The starting design was a helical minibinder of 92 residues, modelled against a Bacteroidota protein of the bacteriocin-protection, YdeI or OmpD-associated family. Its second helix lay across the target's strands and loops, flanked by the first and fourth helices.

Target sequence: MEKPLIDKKYLLEKFPGKGGWTYAIIPEVLQDKHAHFGWVKVKGFIDDFELKSYRLMPMGNGMLFLPVRAEIRKKIGKKDGDWVHVKLFADNDALEIPKELMLCLEDEPQALKNFLTYTESEQKAYIDWILGAKKEETRIERMAETVNKVLKGLKWKS

Starting binder sequence: MRIYSKEELEEVYDEIMKAVNSLKSLEAKSLVLDYLLFVMSKMIEGSNDAEKIEFFIKKVKKLKKEYGELNEEFDEVSSYLIEEAEERLKAR

Predicted complex (target, then binder):
């Protein structure tokens, strides 16, 4: 059903210097200017290895790269200089704390600490409530209420 | 190539660590931590500023201590970057 962002072969490269990272340049995908540092959240495959909760990351030259960690390289039997088949989809289901909520939580360090101890389901309950508001004014109010409840250690439906 | 101030390095470290701390998944944390090492190493590239290099070493040592047991590759890369940066301080 989903249309992939890309479904192509890419060359594995290594950044210069010892201890360099192995990666593939993905020129077809544009940076997300509204995300932290322009990261693009993805899922999909490198050869037969499934990618979950992965990210394309900026190189600093306007292009994104796909990091290919040692665990993945060992399982697919590939290294820099080899070609890999990369099929990626946008990961719209990955839970992310909204930037505005994170800013509110950071203003109350204890609330941030509490929120980060919550399960993903507990965090999602607050996030869905906040994002479910149609008016920005209501979202702001819900973020403030979230911070207050979380500061007290409360879950959304506790 | 752009030369970054110590303050710019500090800001990047703080902002990326906020992202790390907001993530639940060790896998997602690991990717962002690898990116943090990459970006900071680029930001000190070619610099003779001892305070900036010392900040880099201090933070990478802290990350290695916290995350190195969880990810062997991160541990190895962190050790290499610390060693390289310490040699740069010695050569000043």
């Amino acid at each position: 059903m989903e249309k992939p962002l890309i479904d192509k072969k890419y060359l594995l490269e290594k950044f210069p210097g010892k201890g360099g990272w192995t990666y593939a340049i993905i020129p077809e995908v544009l940076q997300d200017k509204h995300a932290h540092f322009g990261w693009v959240k993805v899922k999909g495959f490198i050869d037969d290895f499934e990618l979950k909760s992965y990210r394309l990351m900026p190189m600093g030259n306007g292009m994104l790269f796909l990091p290919v960690r040692a665990e993945i390289r060992k399982k697919i039997g590939k290294k820099d200089g080899d070609w890999v088949h990369v099929k990626l989809f946008a990961d719209n289901d990955a839970l992310e704390i909204p930037k505005e909520l994170m800013l509110c939580l950071e203003d109350e360090p204890q609330a941030l600490k509490n929120f980060l101890t919550y399960t993903e389901s507990e965090q999602k309950a607050y996030i869905d409530w906040i994002l479910g508001a149609k008016k920005e004014e209501t979202r702001i109010e819900r973020m403030a209420e979230t911070v207050n409840k979380v500061l007290k250690g409360l879950k959304w439906k506790s | 190539m752009r030369i970054y101030s110590k303050e710019e390095l500090e800001e990047v470290y703080d902002e990326i660590m906020k992202a790390v701390n907001s993530l639940k998944s060790l896998e997602a944390k690991s990717l962002v931590l690898d990116y943090l090492l990459f970006v900071m190493s680029k930001m000190i590239e070619g610099s003779n500023d001892a305070e900036k290099i010392e900040f880099f070493i201090k933070k990478v040592k802290k990350l290695k201590k916290e995350y190195g047991e969880l990810n062997e590759e991160f541990d190895e890369v962190s050790s290499y970057l610390i060693e390289e940066a310490e040699e740069r301080l010695k050569a000043r």

From the binder's second helix, Leu31, Val32, Tyr35, Leu37 and Phe38 met a surface rich in aromatic side chains, while Asp34 paired with the target's Arg69. All structures and outcomes described here came from computational predictions, and no affinity was measured. Each variant was compared with the parent sequence, meaning the best design up to that point.

The first substitution, L37M, replaced a leucine that rested on the target's Trp21. Predicted binding was essentially unchanged, and leucine was kept. Methionine reached the same ring, suggesting that either hydrophobic side chain could cover it.

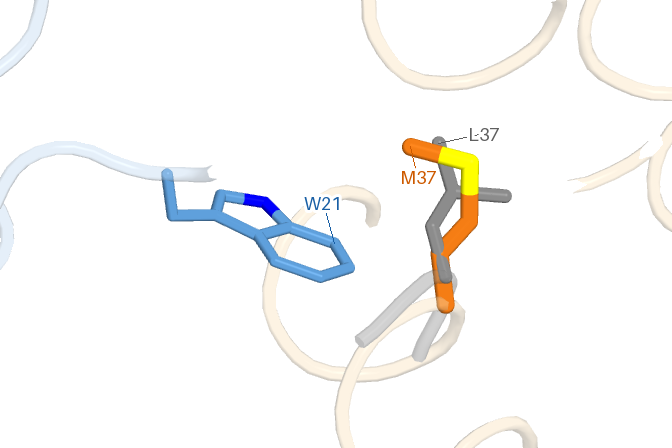
L37M beside target Trp21, with the old side chain in gray, the new one in orange and the target in blue. The close-ups each come from a single predicted structure, whose polar contacts are dashed; the discussion ignores those that don't recur across predictions.

D34Y exchanged the aspartate that formed a salt bridge with target Arg69 for tyrosine. This was predicted to impair binding, and the variant could not be placed reliably. Loss of the charge pair was the likely cause.

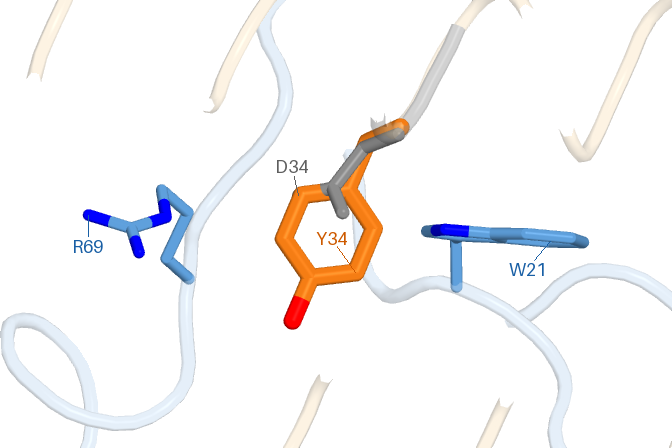
D34Y overlaid on the parent's pose, with target Trp21 and Arg69.

Y35L altered a tyrosine that lay against target Trp39, Met57, Pro58 and Phe65 and hydrogen-bonded to the Pro58 backbone. The variant was expected to be a much weaker binder. No dependable complex emerged, but leucine has neither the broad ring nor the hydroxyl, and either loss could have mattered.

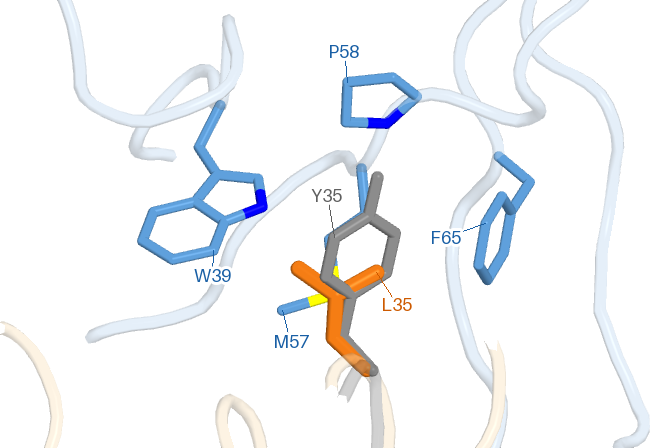
Y35L overlaid on the parent's pose, with target Trp39, Met57, Pro58 and Phe65.

One helical turn along, F38I replaced the ring nestled among target Phe15, Trp21 and Phe65. The substitution was expected to reduce affinity. The binder's placement became uncertain; a shorter, β-branched side chain probably filled this aromatic pocket poorly.

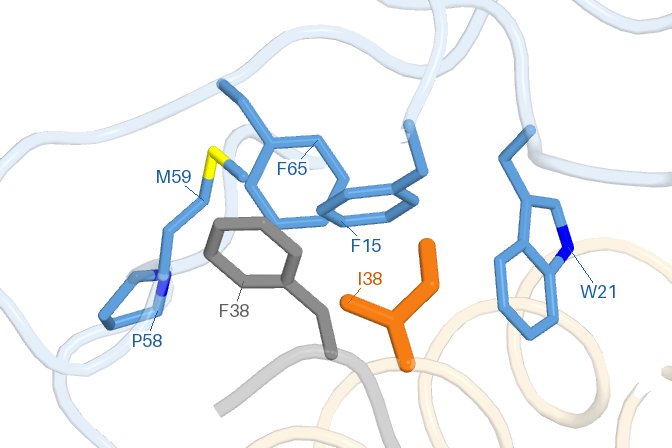
F38I among target Phe15, Trp21, Pro58, Met59 and Phe65.

D34V returned to the aspartate paired with target Arg69. Valine was predicted to impair binding severely and yielded no trustworthy pose. Like tyrosine, it removed the negative charge, and its low helix propensity may have added to the cost.

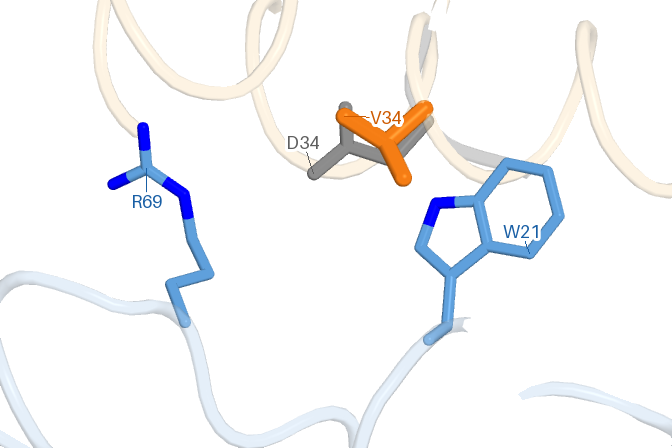
D34V superimposed on the parent's pose, near target Trp21 and Arg69.

F38Y added a hydroxyl to the ring that contacted target Phe15, Trp21 and Phe65. Expected affinity stayed about the same, so phenylalanine remained. Tyrosine preserved those contacts and formed a hydrogen bond to the target's Met59 backbone, whose value may have been offset by stripping water from the hydroxyl.

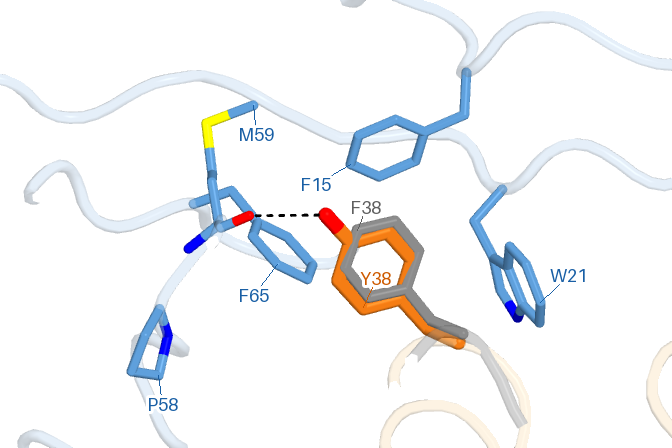
F38Y with target Phe15, Trp21, Pro58, Met59 and Phe65.

F38Q put an amide in place of the same ring in the aromatic pocket. A large reduction in affinity was expected, and the binding geometry was unresolved. Together, the substitutions here suggested that the pocket needed an aromatic partner.

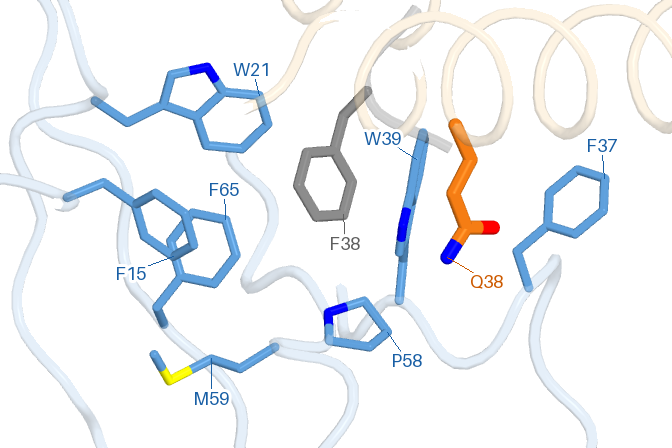
F38Q with target Phe15, Trp21, Phe37, Trp39, Pro58, Met59 and Phe65.

In the fourth helix, Y80A truncated a tyrosine that leaned on the target loop at Lys18 and Gly19. It was predicted to improve binding, and this variant became the parent sequence. Ala80 still touched Lys18, while binder Leu31 gained contact with target Arg55. Removing the bulky ring may have let the binder settle more comfortably.

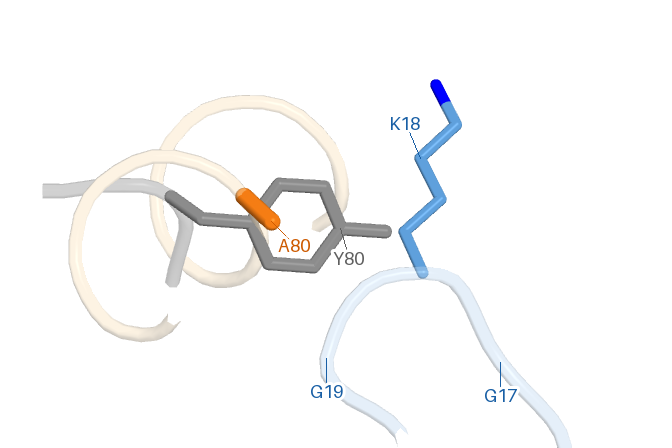
Y80A beside target Gly17, Lys18 and Gly19.

N71D placed a charge on a binder loop residue that had only grazed target Arg69. The substitution was expected to enhance affinity and joined Y80A in the parent sequence. Asp71 formed a salt bridge with Arg69, and binder Glu73 switched its own bridge from target Arg73 to Arg69. Better charge complementarity around this arginine was the probable explanation. Elsewhere, binder Leu81 took over from Ala80 against target Lys18.

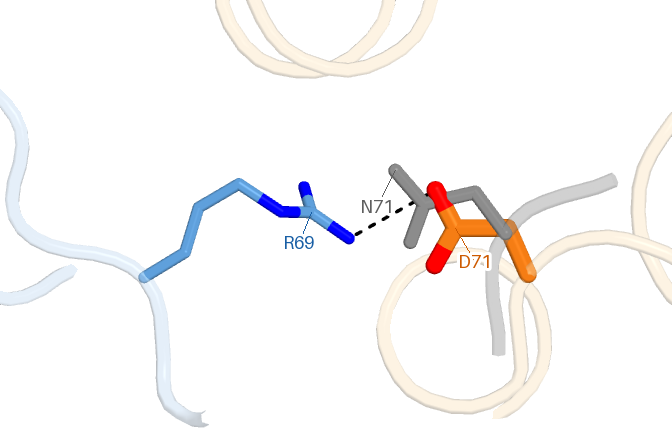
N71D and the target's Arg69.

D71Y then replaced the aspartate in that new salt bridge with tyrosine. The result was expected to be a far weaker binder, so Asp71 stayed. Tyr71 scarcely reached target Arg69, binder Glu73 reverted to target Arg73, and binder Asp34 lost contact with target Trp21. A new hydrogen bond from binder Ser30 to Arg69 apparently could not make up for the lost charge pairs.

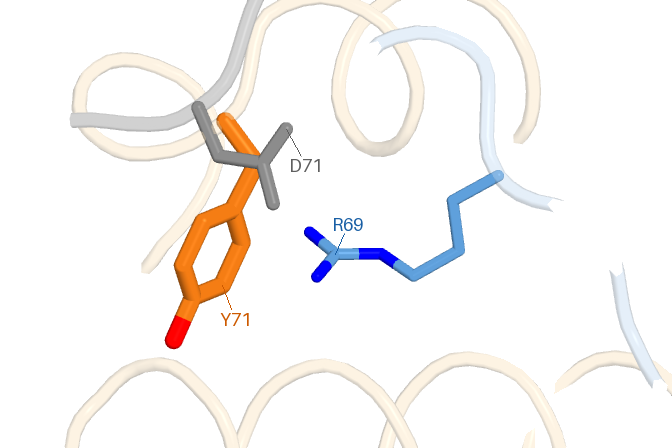
D71Y next to target Arg69.

S30F enlarged that second-helix serine, which in the parent sequence made only marginal contact with target Arg69. Phenylalanine was predicted to improve binding and was carried forward. Its ring lay against the arginine, plausibly adding buried surface or a cation–π interaction while the salt bridges persisted. Binder Glu73 also regained its bridge to target Arg73, although binder Glu27 came near the similarly charged target Glu71.

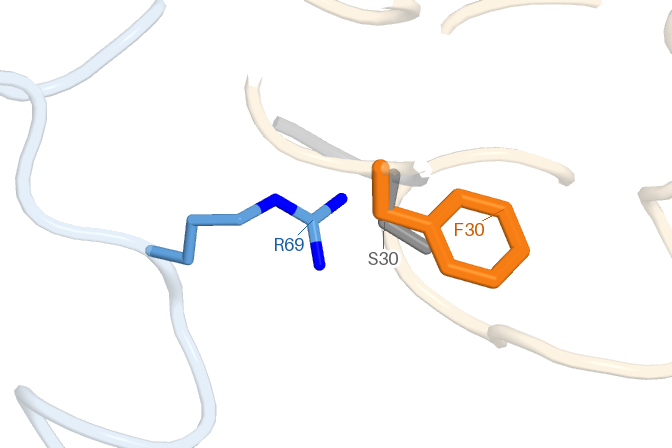
S30F alongside target Arg69.

In the first helix, E15R reversed the charge of a glutamate lying against target Phe37. Little change in binding was predicted, and the substitution was not adopted. Arginine touched the same ring, so the contact probably depended on the aliphatic stem common to both residues.

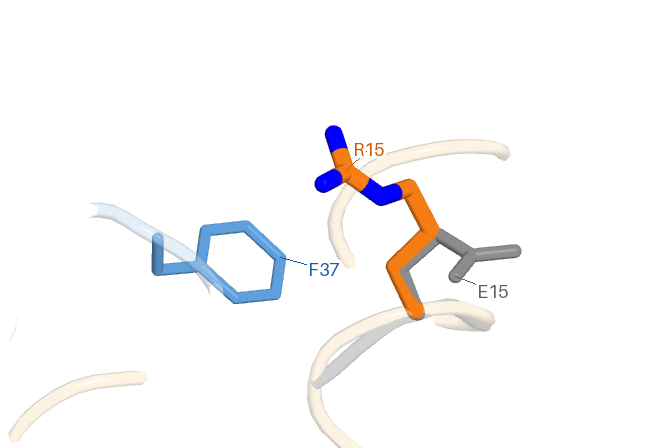
E15R near target Phe37, with the parent laid onto the variant's pose.

Y35L was next made in the updated parent sequence, again removing the tyrosine seated on target Trp39, Met57, Pro58 and Phe65. Once more it was expected to reduce affinity sharply, with no reliable docked arrangement. The gains elsewhere evidently had not made this tyrosine dispensable.

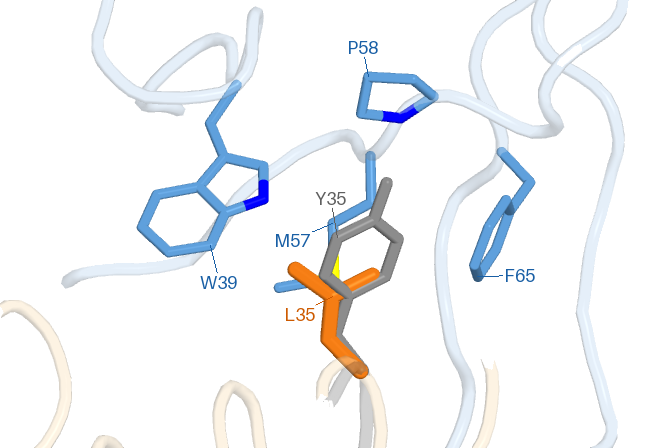
Y35L overlaid on the updated parent's pose, with target Trp39, Met57, Pro58 and Phe65.

S22R lengthened a first-helix serine that had no consistent contact with the target. The variant was expected to bind about as well as the parent sequence, which was retained. Arginine extended to target Ile97, Met102 and Leu116, but these hydrophobic residues perhaps offered little to its charged tip.

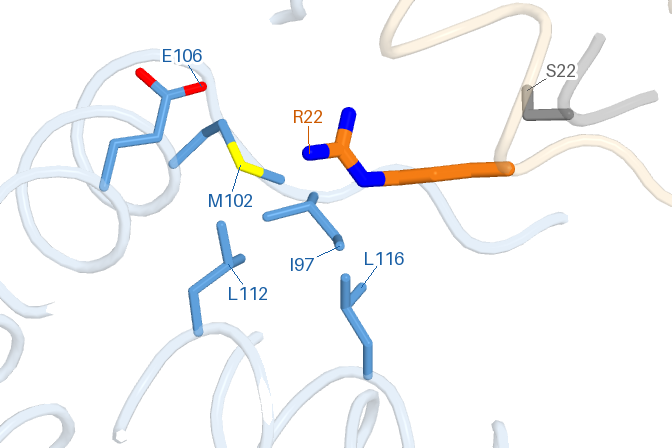
S22R with target Ile97, Met102, Glu106, Leu112 and Leu116.

L23M changed a loop leucine that only brushed target Arg55. Its predicted effect on binding was negligible, and leucine stayed. Methionine remained just as peripheral, which probably explained the neutral result.

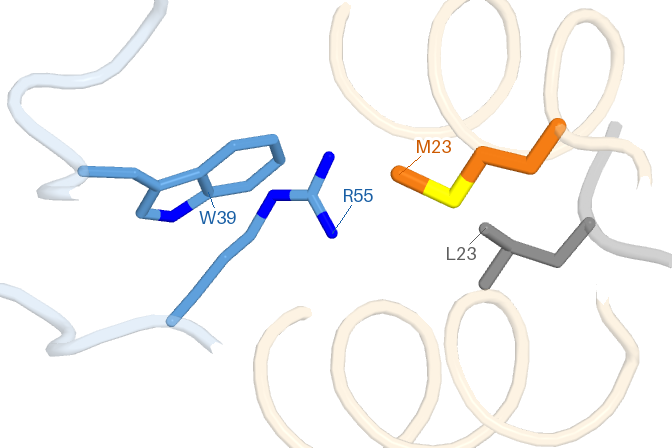
L23M near target Trp39 and Arg55.

The best design overall carried S30F+N71D+Y80A. Its interface was modelled with confidence, and it was expected to be a much stronger binder than the starting design.

Final binder sequence: MRIYSKEELEEVYDEIMKAVNSLKSLEAKFLVLDYLLFVMSKMIEGSNDAEKIEFFIKKVKKLKKEYGELDEEFDEVSSALIEEAEERLKAR

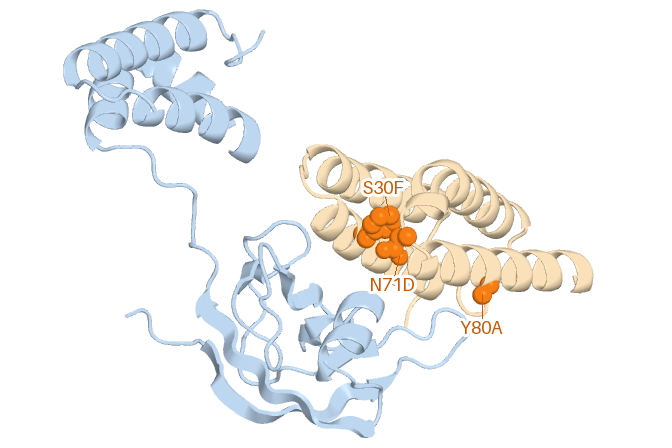
The final complex, with the target in pale blue, the binder in pale orange and the side chains of S30F+N71D+Y80A as orange spheres.

For this target, the predictions favored an aromatic core on the binder's second helix. Position 35 called for tyrosine, covering target Trp39, Met57 and Phe65 and hydrogen-bonding to the Pro58 backbone. Position 38 accepted phenylalanine or tyrosine against target Phe15, Trp21 and Phe65, while leucine or methionine served at position 37. Around target Arg69, the preferred arrangement was aspartate at binder positions 34 and 71 with phenylalanine at 30. At position 80, facing the target's Lys18 loop, a small alanine was favored over tyrosine.

The predictions argued against giving up the rings at binder positions 35 and 38 or replacing either aspartate with an uncharged, hydrophobic residue. The substitutions tried at the peripheral positions 15, 22 and 23 brought no expected gain, even when they added contacts.